# Side-chain recognition in an antibody–nuclease domain interface

The target was the Phage-Barnase-EndoU-ColicinE5/D-RelE like nuclease 3 domain-containing protein from Bacteria candidate phyla.

Target sequence: MVLTMDVQIDIKEVTIEFNEEKNLLLKETRKISFDEIIEAIDKNQILDDIEHRDKKRYLQQKILVVRVKNYVYAILYVRDKKRGVIFLKTIYPSRVLTKKYIK

Starting antibody Fv, with VH and VL each numbered sequentially: VH: EVQLVQSGAEVKKPGESLKISCKGSGYTSTGLPVGWVRQMPGKGLEWMGIIFPGVSIIRYSPSFQGQVTISADKSITTAYLQWSSLKASDTAMYYCARSDWPSPEDRKSLWGQGTLVTVSS VL: DIVMTQTPLSSPVTLGQPASISCRSSQSLPPIIALLPLSWLQQRPGQPPRLLIYEASFRASGVPDRFSGSGAGTDFTLKISRVEAEDVGVYYCMQDPDFLWTFGGGTKVEIK

Backbone model:
Amino acid sequence: MVLTMDVQIDIKEVTIEFNEEKNLLLKETRKISFDEIIEAIDKNQILDDIEHRDKKRYLQQKILVVRVKNYVYAILYVRDKKRGVIFLKTIYPSRVLTKKYIK
Amino acid sequence: EVQLVQSGAEVKKPGESLKISCKGSGYTSTGLPVGWVRQMPGKGLEWMGIIFPGVSIIRYSPSFQGQVTISADKSITTAYLQWSSLKASDTAMYYCARSDWPSPEDRKSLWGQGTLVTVSS
Amino acid sequence: DIVMTQTPLSSPVTLGQPASISCRSSQSLPPIIALLPLSWLQQRPGQPPRLLIYEASFRASGVPDRFSGSGAGTDFTLKISRVEAEDVGVYYCMQDPDFLWTFGGGTKVEIK
Repeated sequence: MVLTMDVQIDIKEVTIEFNEEKNLLLKETRKISFDEIIEAIDKNQILDDIEHRDKKRYLQQKILVVRVKNYVYAILYVRDKKRGVIFLKTIYPSRVLTKKYIK
Repeated sequence: EVQLVQSGAEVKKPGESLKISCKGSGYTSTGLPVGWVRQMPGKGLEWMGIIFPGVSIIRYSPSFQGQVTISADKSITTAYLQWSSLKASDTAMYYCARSDWPSPEDRKSLWGQGTLVTVSS
Repeated sequence: DIVMTQTPLSSPVTLGQPASISCRSSQSLPPIIALLPLSWLQQRPGQPPRLLIYEASFRASGVPDRFSGSGAGTDFTLKISRVEAEDVGVYYCMQDPDFLWTFGGGTKVEIK
């Protein structure tokens, strides 16, 4: 199987965090919220988890690929292993990913 | 149809204050964000900042933080860009703009017609 | 922190011939992720900019099919298959990674 399909995110055992100010901005500008993404994750709608390595030494950013209804979103996130949390940074609606993963 | 209509051209002297406006018309939501973009004569586009009136949040580009004030009046669907003390280097065309996602598969960009600000002695 | 570098600065083109405009991001991103925030704007003389391409390759509503976009890694390209008189203007690439727009320096397309 694809190397990027090795996703081990356990919603029941993993705390998901996000900035509420950012959440409100996403609702207004992109018509999607972190709350909707979390609901989709809870409904087992993660399609992929893509490695995204930034050259910055403190952060290793990754992309969750998530289905909400009939569309696919890319969620930029980081993992804080010391606090045991996944911090959601932003959401991109993607026509490219929608075509790749469900059409 | 939805439009962004800006206030008219301004000729000012250094040290004067100025407030220019960007009014949404048509069925524009009062909560939709409005960004401001500067274009100096013969130069490219520079993002200045954005206001989210529905949640009362303002974000500035680092280059413009403290240089201008962005505000809005939701009751008349109008955003503002304001200087307390103009400089000759503020001479430029100023646009208001916003992005809109009518659906996840579509994207629109609305731009005002521009407001030319001329600051000279 | 992202810098968008456009080339060429000026592209004089014979009417009916193709034009190609490049945009390079200062940060290397995985190819599929790099496409997500990338847009192209067109600014005709005396007019405000308008959205031409979003997500690197999708035309905005009302944009003629002679415009196409593509990209790989840090390099993105806008192509006009047959330049028409109305295509004269300045083209900008743009990214919106966090509600903060970053513009390329612009490429002027003109008829020679």

All structures and binding effects described here were predicted by computation, and none was measured.

## VL D96Y

Once VL D96Y was introduced, the antibody was predicted to bind neither more tightly nor more weakly. This CDR-L3 residue hydrogen-bonded to target R30 through its backbone, which tyrosine supplied just as aspartate had. Contacts shifted around VL P97 and VH W101 without net benefit, and the starting design was retained.

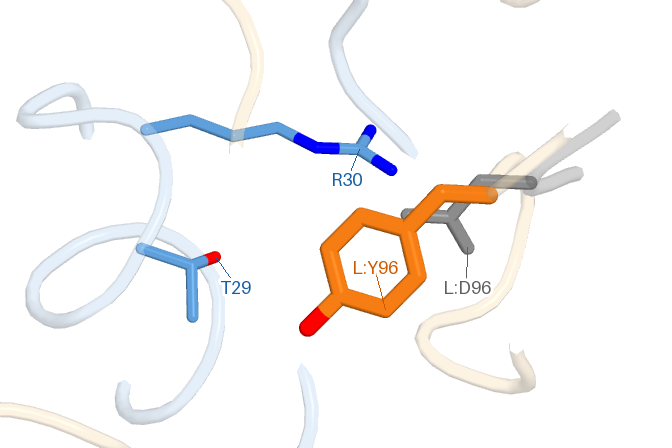
VL D96Y, with the old side chain in gray, the new one in orange, and target T29 and R30 in blue. Dashes in these pictures mark polar contacts in a single prediction; only those that persist from model to model count as bonds in the text.

## VL I32W

Compared with the starting design, VL I32W left computed binding essentially flat. In CDR-L1, isoleucine only grazed target I50 and L97, whereas the larger tryptophan rested against target I63. VH P33 meanwhile lost its contact with target T29, perhaps offsetting any gain. Isoleucine stayed.

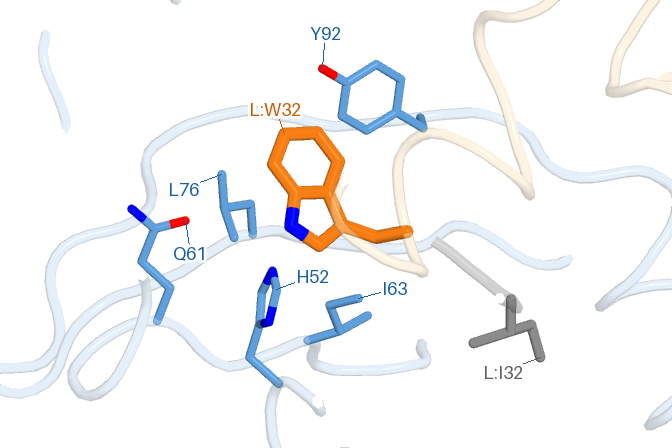
VL I32W near target H52, Q61, I63, L76 and Y92, with the old binder laid onto the new pose.

## VH W101Y

VH W101Y pushed predicted binding upward. The CDR-H3 tryptophan had lain against target R30 and P93, while tyrosine lay against target T29 and R30. The smaller aromatic ring may have fitted these adjacent helical residues better. This variant became the best design so far.

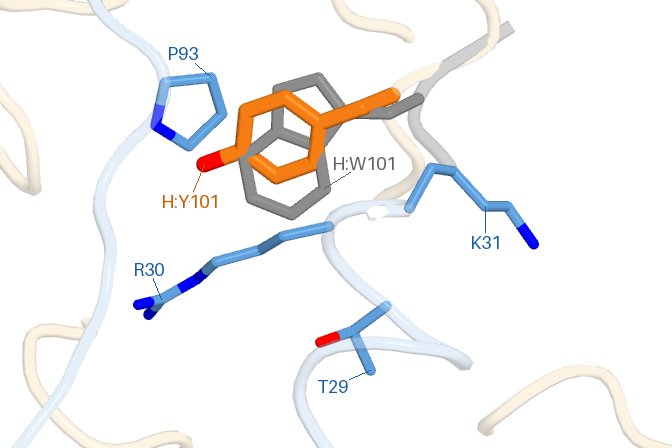
VH W101Y with target T29, R30, K31 and P93.

## VH F52Y

With VH F52Y added, the antibody was predicted to hold the target less firmly. Both rings at this CDR-H2 position contacted target L25 and T29, so the contacts alone did not explain the loss. One possibility is that the added hydroxyl had to shed water against a largely nonpolar patch without gaining a partner. Phenylalanine was kept.

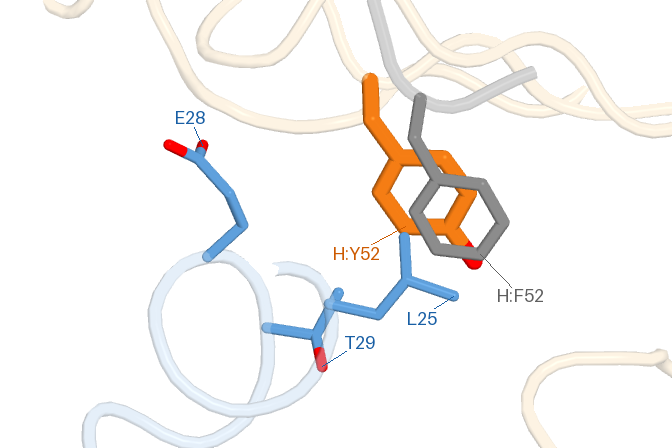
VH F52Y beside target L25, E28 and T29.

## VH E105Y

For VH E105Y, the computed verdict on binding was strongly unfavorable. The CDR-H3 glutamate had leaned on target Y71. Tyrosine instead met target T98 and made a backbone hydrogen bond to target R95. The changes reached CDR-L1, where VL P31 gained target H52 and VL I33 lost target I63, suggesting that the bulky ring disturbed the wider fit. The mutation was dropped.

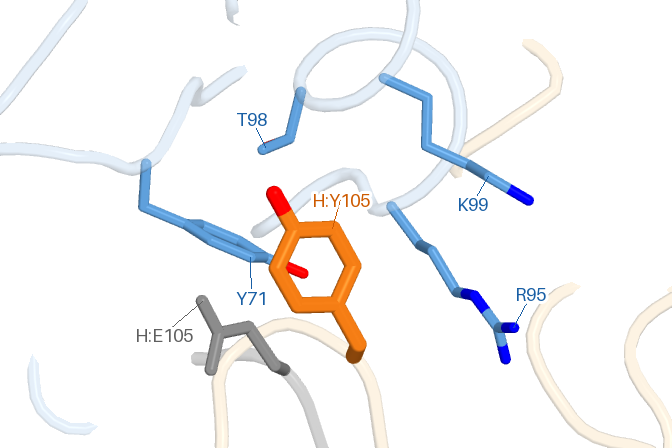
VH E105Y among target Y71, R95, T98 and K99.

## VL P37I

The predicted effect of VL P37I on binding was favorable. Proline and isoleucine both contacted target Y92 from CDR-L1, but their surroundings differed. VL E55 gained a hydrogen bond to target S94 and a contact with target V96, and VL P31 reached target H52, although VL L36 lost target Y92. Removing proline's backbone constraint may have let the loop settle while preserving a hydrophobic partner for the target's ring. The mutation joined VH W101Y in the best design so far.

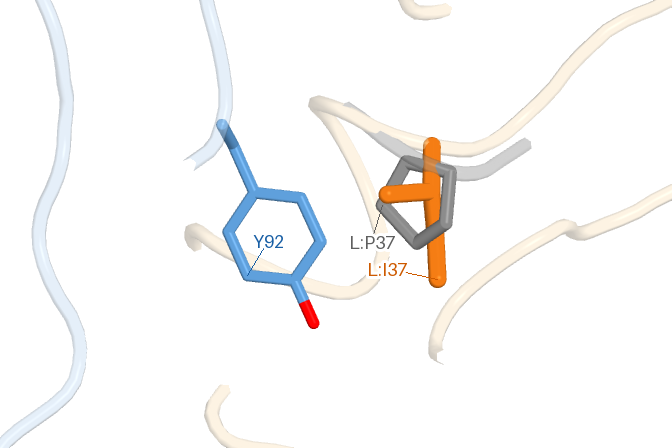
VL P37I next to target Y92.

## VH E105S

Once VH E105S was in place, modelled binding was about that of the best design so far. In this background the glutamate made a backbone hydrogen bond to target R95, while serine only brushed target Y71 and R95. The acidic group thus seemed dispensable here, pointing to bulk as the likelier problem with tyrosine. Glutamate remained.

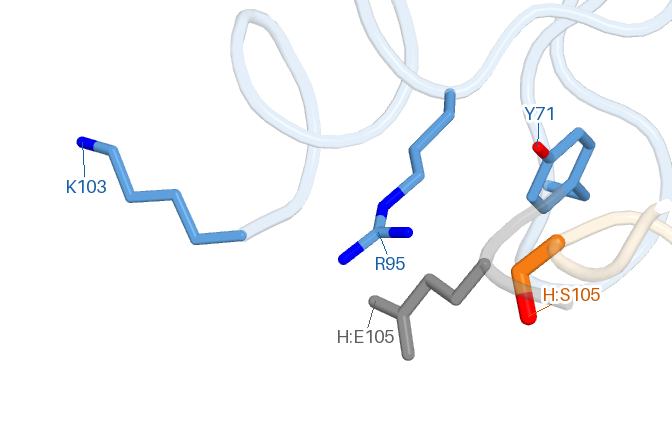
VH E105S with target Y71, R95 and K103.

## VH I57L

Against the best design so far, VH I57L came out level in computed binding. Both isomers sat against target E21 and L25 from CDR-H2. This helical surface apparently accepted either branching pattern in an aliphatic side chain, and the mutation was not carried forward.

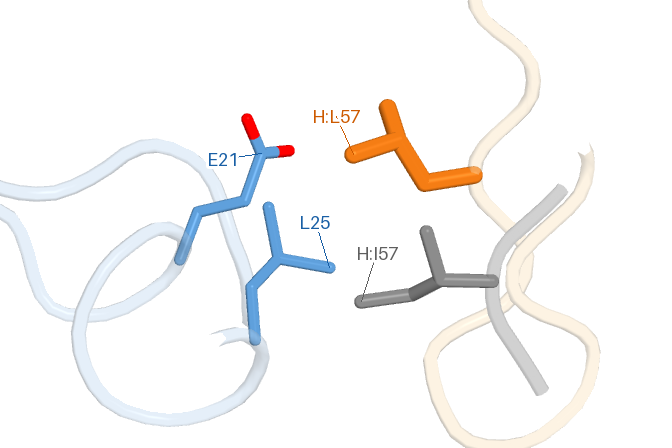
VH I57L beside target E21 and L25.

## VH P33A

VH P33A moved predicted binding in neither direction. The CDR-H1 proline had rested on target T29, which the smaller alanine scarcely reached. That contact probably contributed little, and proline was left in place.

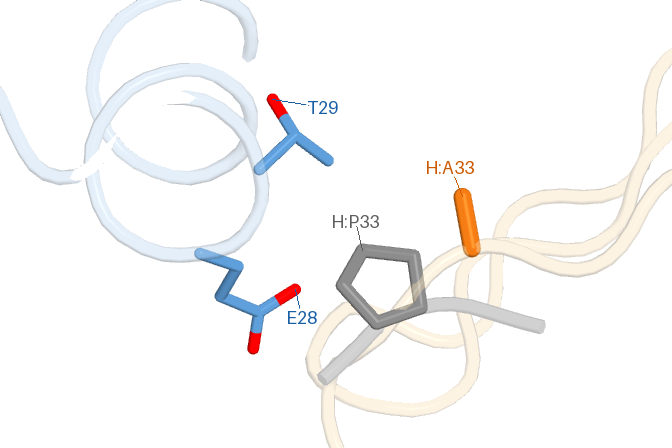
VH P33A near target E28 and T29.

## VH G54K

With VH G54K, the antibody was expected to hold the target about as firmly as before. Lysine turned a glancing CDR-H2 contact with target E28 into a fuller one, but formed no salt bridge despite the opposite charges. Elsewhere, VL F99 lost its contact with target R30. Glycine was retained.

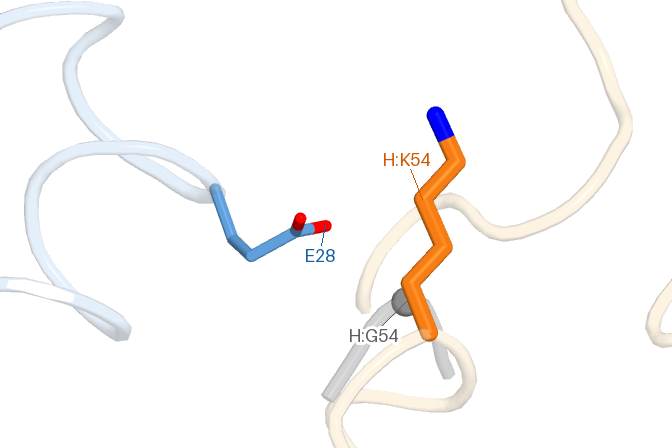
VH G54K next to target E28.

## VL F58H

For VL F58H, the binding prediction was unfavorable. The CDR-L2 phenylalanine had spanned R95, V96 and K99 on a target helix. Histidine kept only target R95, and the framework residue VL Y54 lost its hydrogen bond to that arginine. A smaller, more polar ring probably covered the valine and the neighboring hydrocarbon stems less well. Phenylalanine stayed.

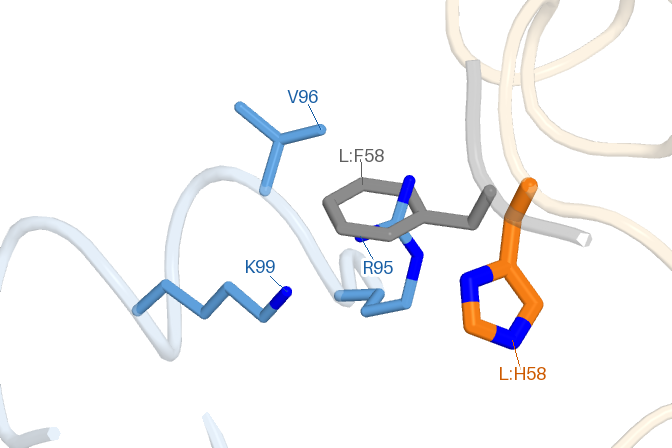
VL F58H with target R95, V96 and K99.

## VH L32N

The computed effect of VH L32N on binding was neutral. In CDR-H1, leucine had skimmed target E28 and K31, and asparagine formed a hydrogen bond to that lysine. Such a bond may merely replace those that both groups already make with water. The mutation was not adopted.

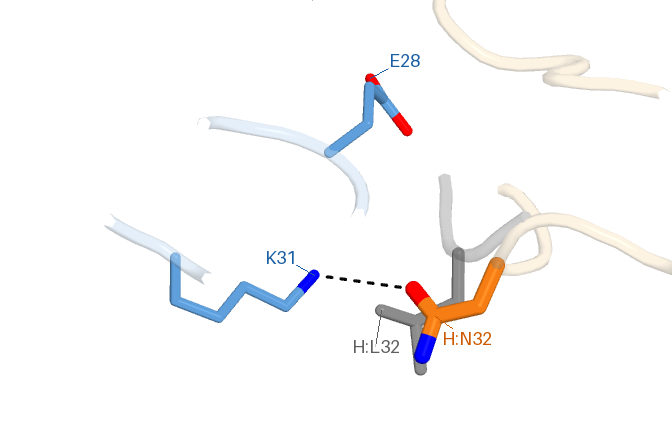
VH L32N near target E28 and K31.

## VL E55V

Once VL E55V was introduced, the antibody became a far weaker binder in the prediction. The CDR-L2 glutamate had fitted against target S94, R95 and V96, hydrogen-bonding to the serine and to the backbone of the other two. These residues lie at the start of a helix, where exposed amide groups typically welcome a carboxylate.

Valine's side chain could accept no hydrogen bonds and made only marginal contact with target V96. VH P33, VH V55 and VL F58 also lost contacts, while VL L36 regained target Y92. Loss of the polar network was the likeliest cause of the decline, and glutamate was kept.

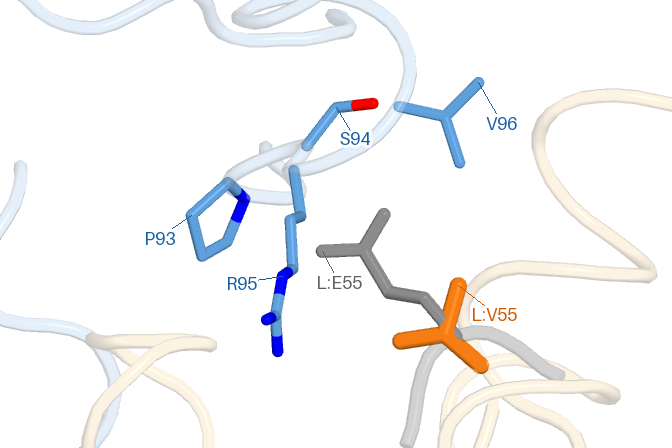
VL E55V beside target P93, S94, R95 and V96.

## VL P97Q

Relative to the best design so far, the computed outcome of VL P97Q was negative for binding. The CDR-L3 proline had made a backbone hydrogen bond to target Y92, whereas glutamine found no lasting contact. A new hydrogen bond from VL D98 to target T90 and a contact between VH E105 and target Y71 did not compensate. Proline, which was retained, may have held the backbone in a suitable orientation.

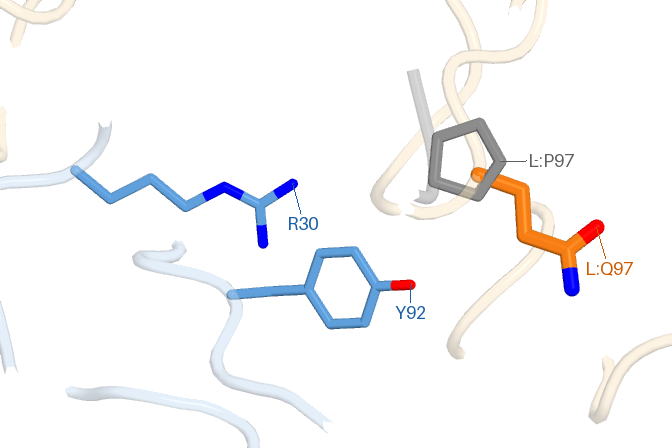
VL P97Q with target R30 and Y92.

## VH S103E

VH S103E left predicted binding about where it was. Neither residue at this CDR-H3 position engaged the target consistently, so the added charge had no evident partner. VH Y101 recovered a contact with target T29 that had lapsed, but with no apparent benefit. Serine stayed.

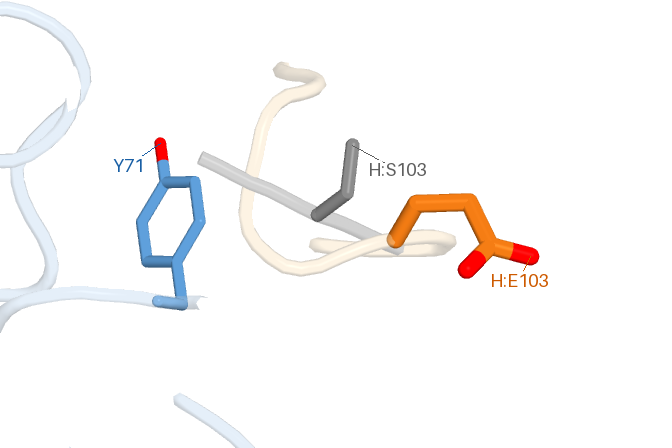
VH S103E shown with target Y71.

## VH S99I

With VH S99I, the antibody was predicted to hold the target more firmly. Neither serine nor isoleucine made sustained contact with the target, but other CDR-H3 residues gained partners: VH Y101 met target T29, VH P104 met target Y73, and VH E105 met target Y71. The branched hydrophobic side chain may have supported the loop from within. This mutation joined VH W101Y and VL P37I in the best design so far.

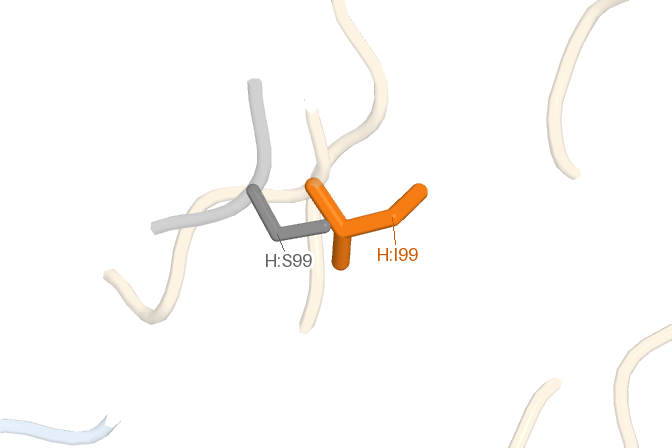
VH S99I, with no target residue close enough to be drawn.

## VH E105R

For VH E105R, the modelled verdict on binding was unfavorable. The glutamate now contacted target Y71, R95 and T98 and formed a salt bridge with target K103. Arginine kept the first two contacts, but lost the bridge and brought positive charge close to target R95. VH P104 exchanged its contact with target Y73 for a backbone hydrogen bond to target Y71, and VL Y54 no longer rested against target R95. Repulsion and added bulk plausibly both contributed, and glutamate was retained.

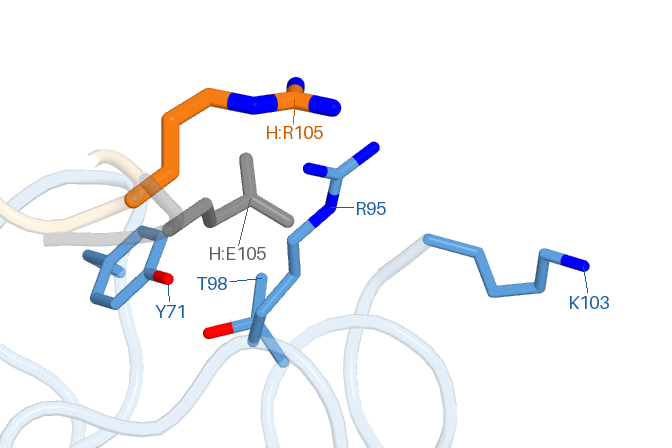
VH E105R among target Y71, R95, T98 and K103.

## The resulting design

The best design overall carried VH S99I, VH W101Y and VL P37I. Its predicted binding was far better than that of the starting design, and its interface was modelled with confidence.

Final sequence: VH: EVQLVQSGAEVKKPGESLKISCKGSGYTSTGLPVGWVRQMPGKGLEWMGIIFPGVSIIRYSPSFQGQVTISADKSITTAYLQWSSLKASDTAMYYCARIDYPSPEDRKSLWGQGTLVTVSS VL: DIVMTQTPLSSPVTLGQPASISCRSSQSLPPIIALLILSWLQQRPGQPPRLLIYEASFRASGVPDRFSGSGAGTDFTLKISRVEAEDVGVYYCMQDPDFLWTFGGGTKVEIK

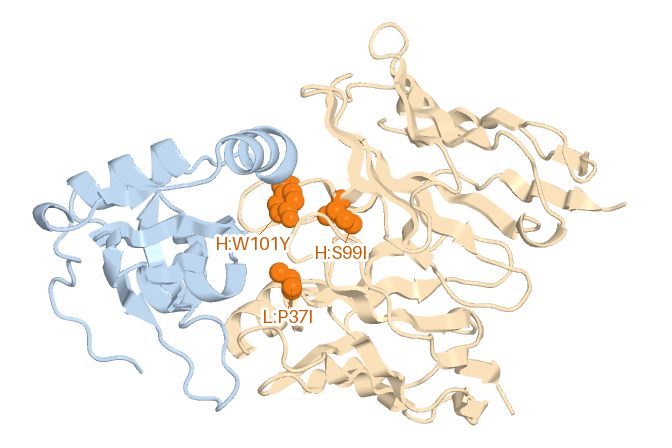
The whole final complex, with the target in pale blue, the binder in pale orange and the side chains that differ from the start as orange spheres.

## What the target wants from a binder

Around target S94 to K99, the predictions favored a carboxylate at VL 55 to meet the start of the helix and a nonpolar aromatic ring at VL 58 to cover its side. Around target Y92, they favored isoleucine over proline at VL 37 but proline over glutamine at VL 97, so the value of a rigid residue appeared to depend on its position.

Along the target helix spanning E21 to R30, they favored phenylalanine at VH 52 and tyrosine at VH 101, with either isoleucine or leucine at VH 57. VL F99 also covered this helix, and salt bridges joined VH R59 to target E21 and VL D98 to target K22, although no variant tested these three positions. Isoleucine at VH 99 seemed to help indirectly by shaping CDR-H3.

The predictions argued most strongly against valine at VL 55 and tyrosine at VH 105, where glutamate or serine was tolerated and arginine was also disfavored. They likewise discouraged more polar rings at VH 52 and VL 58. Simply adding a contact at VL 32, VH 32 or VH 54 brought no predicted gain.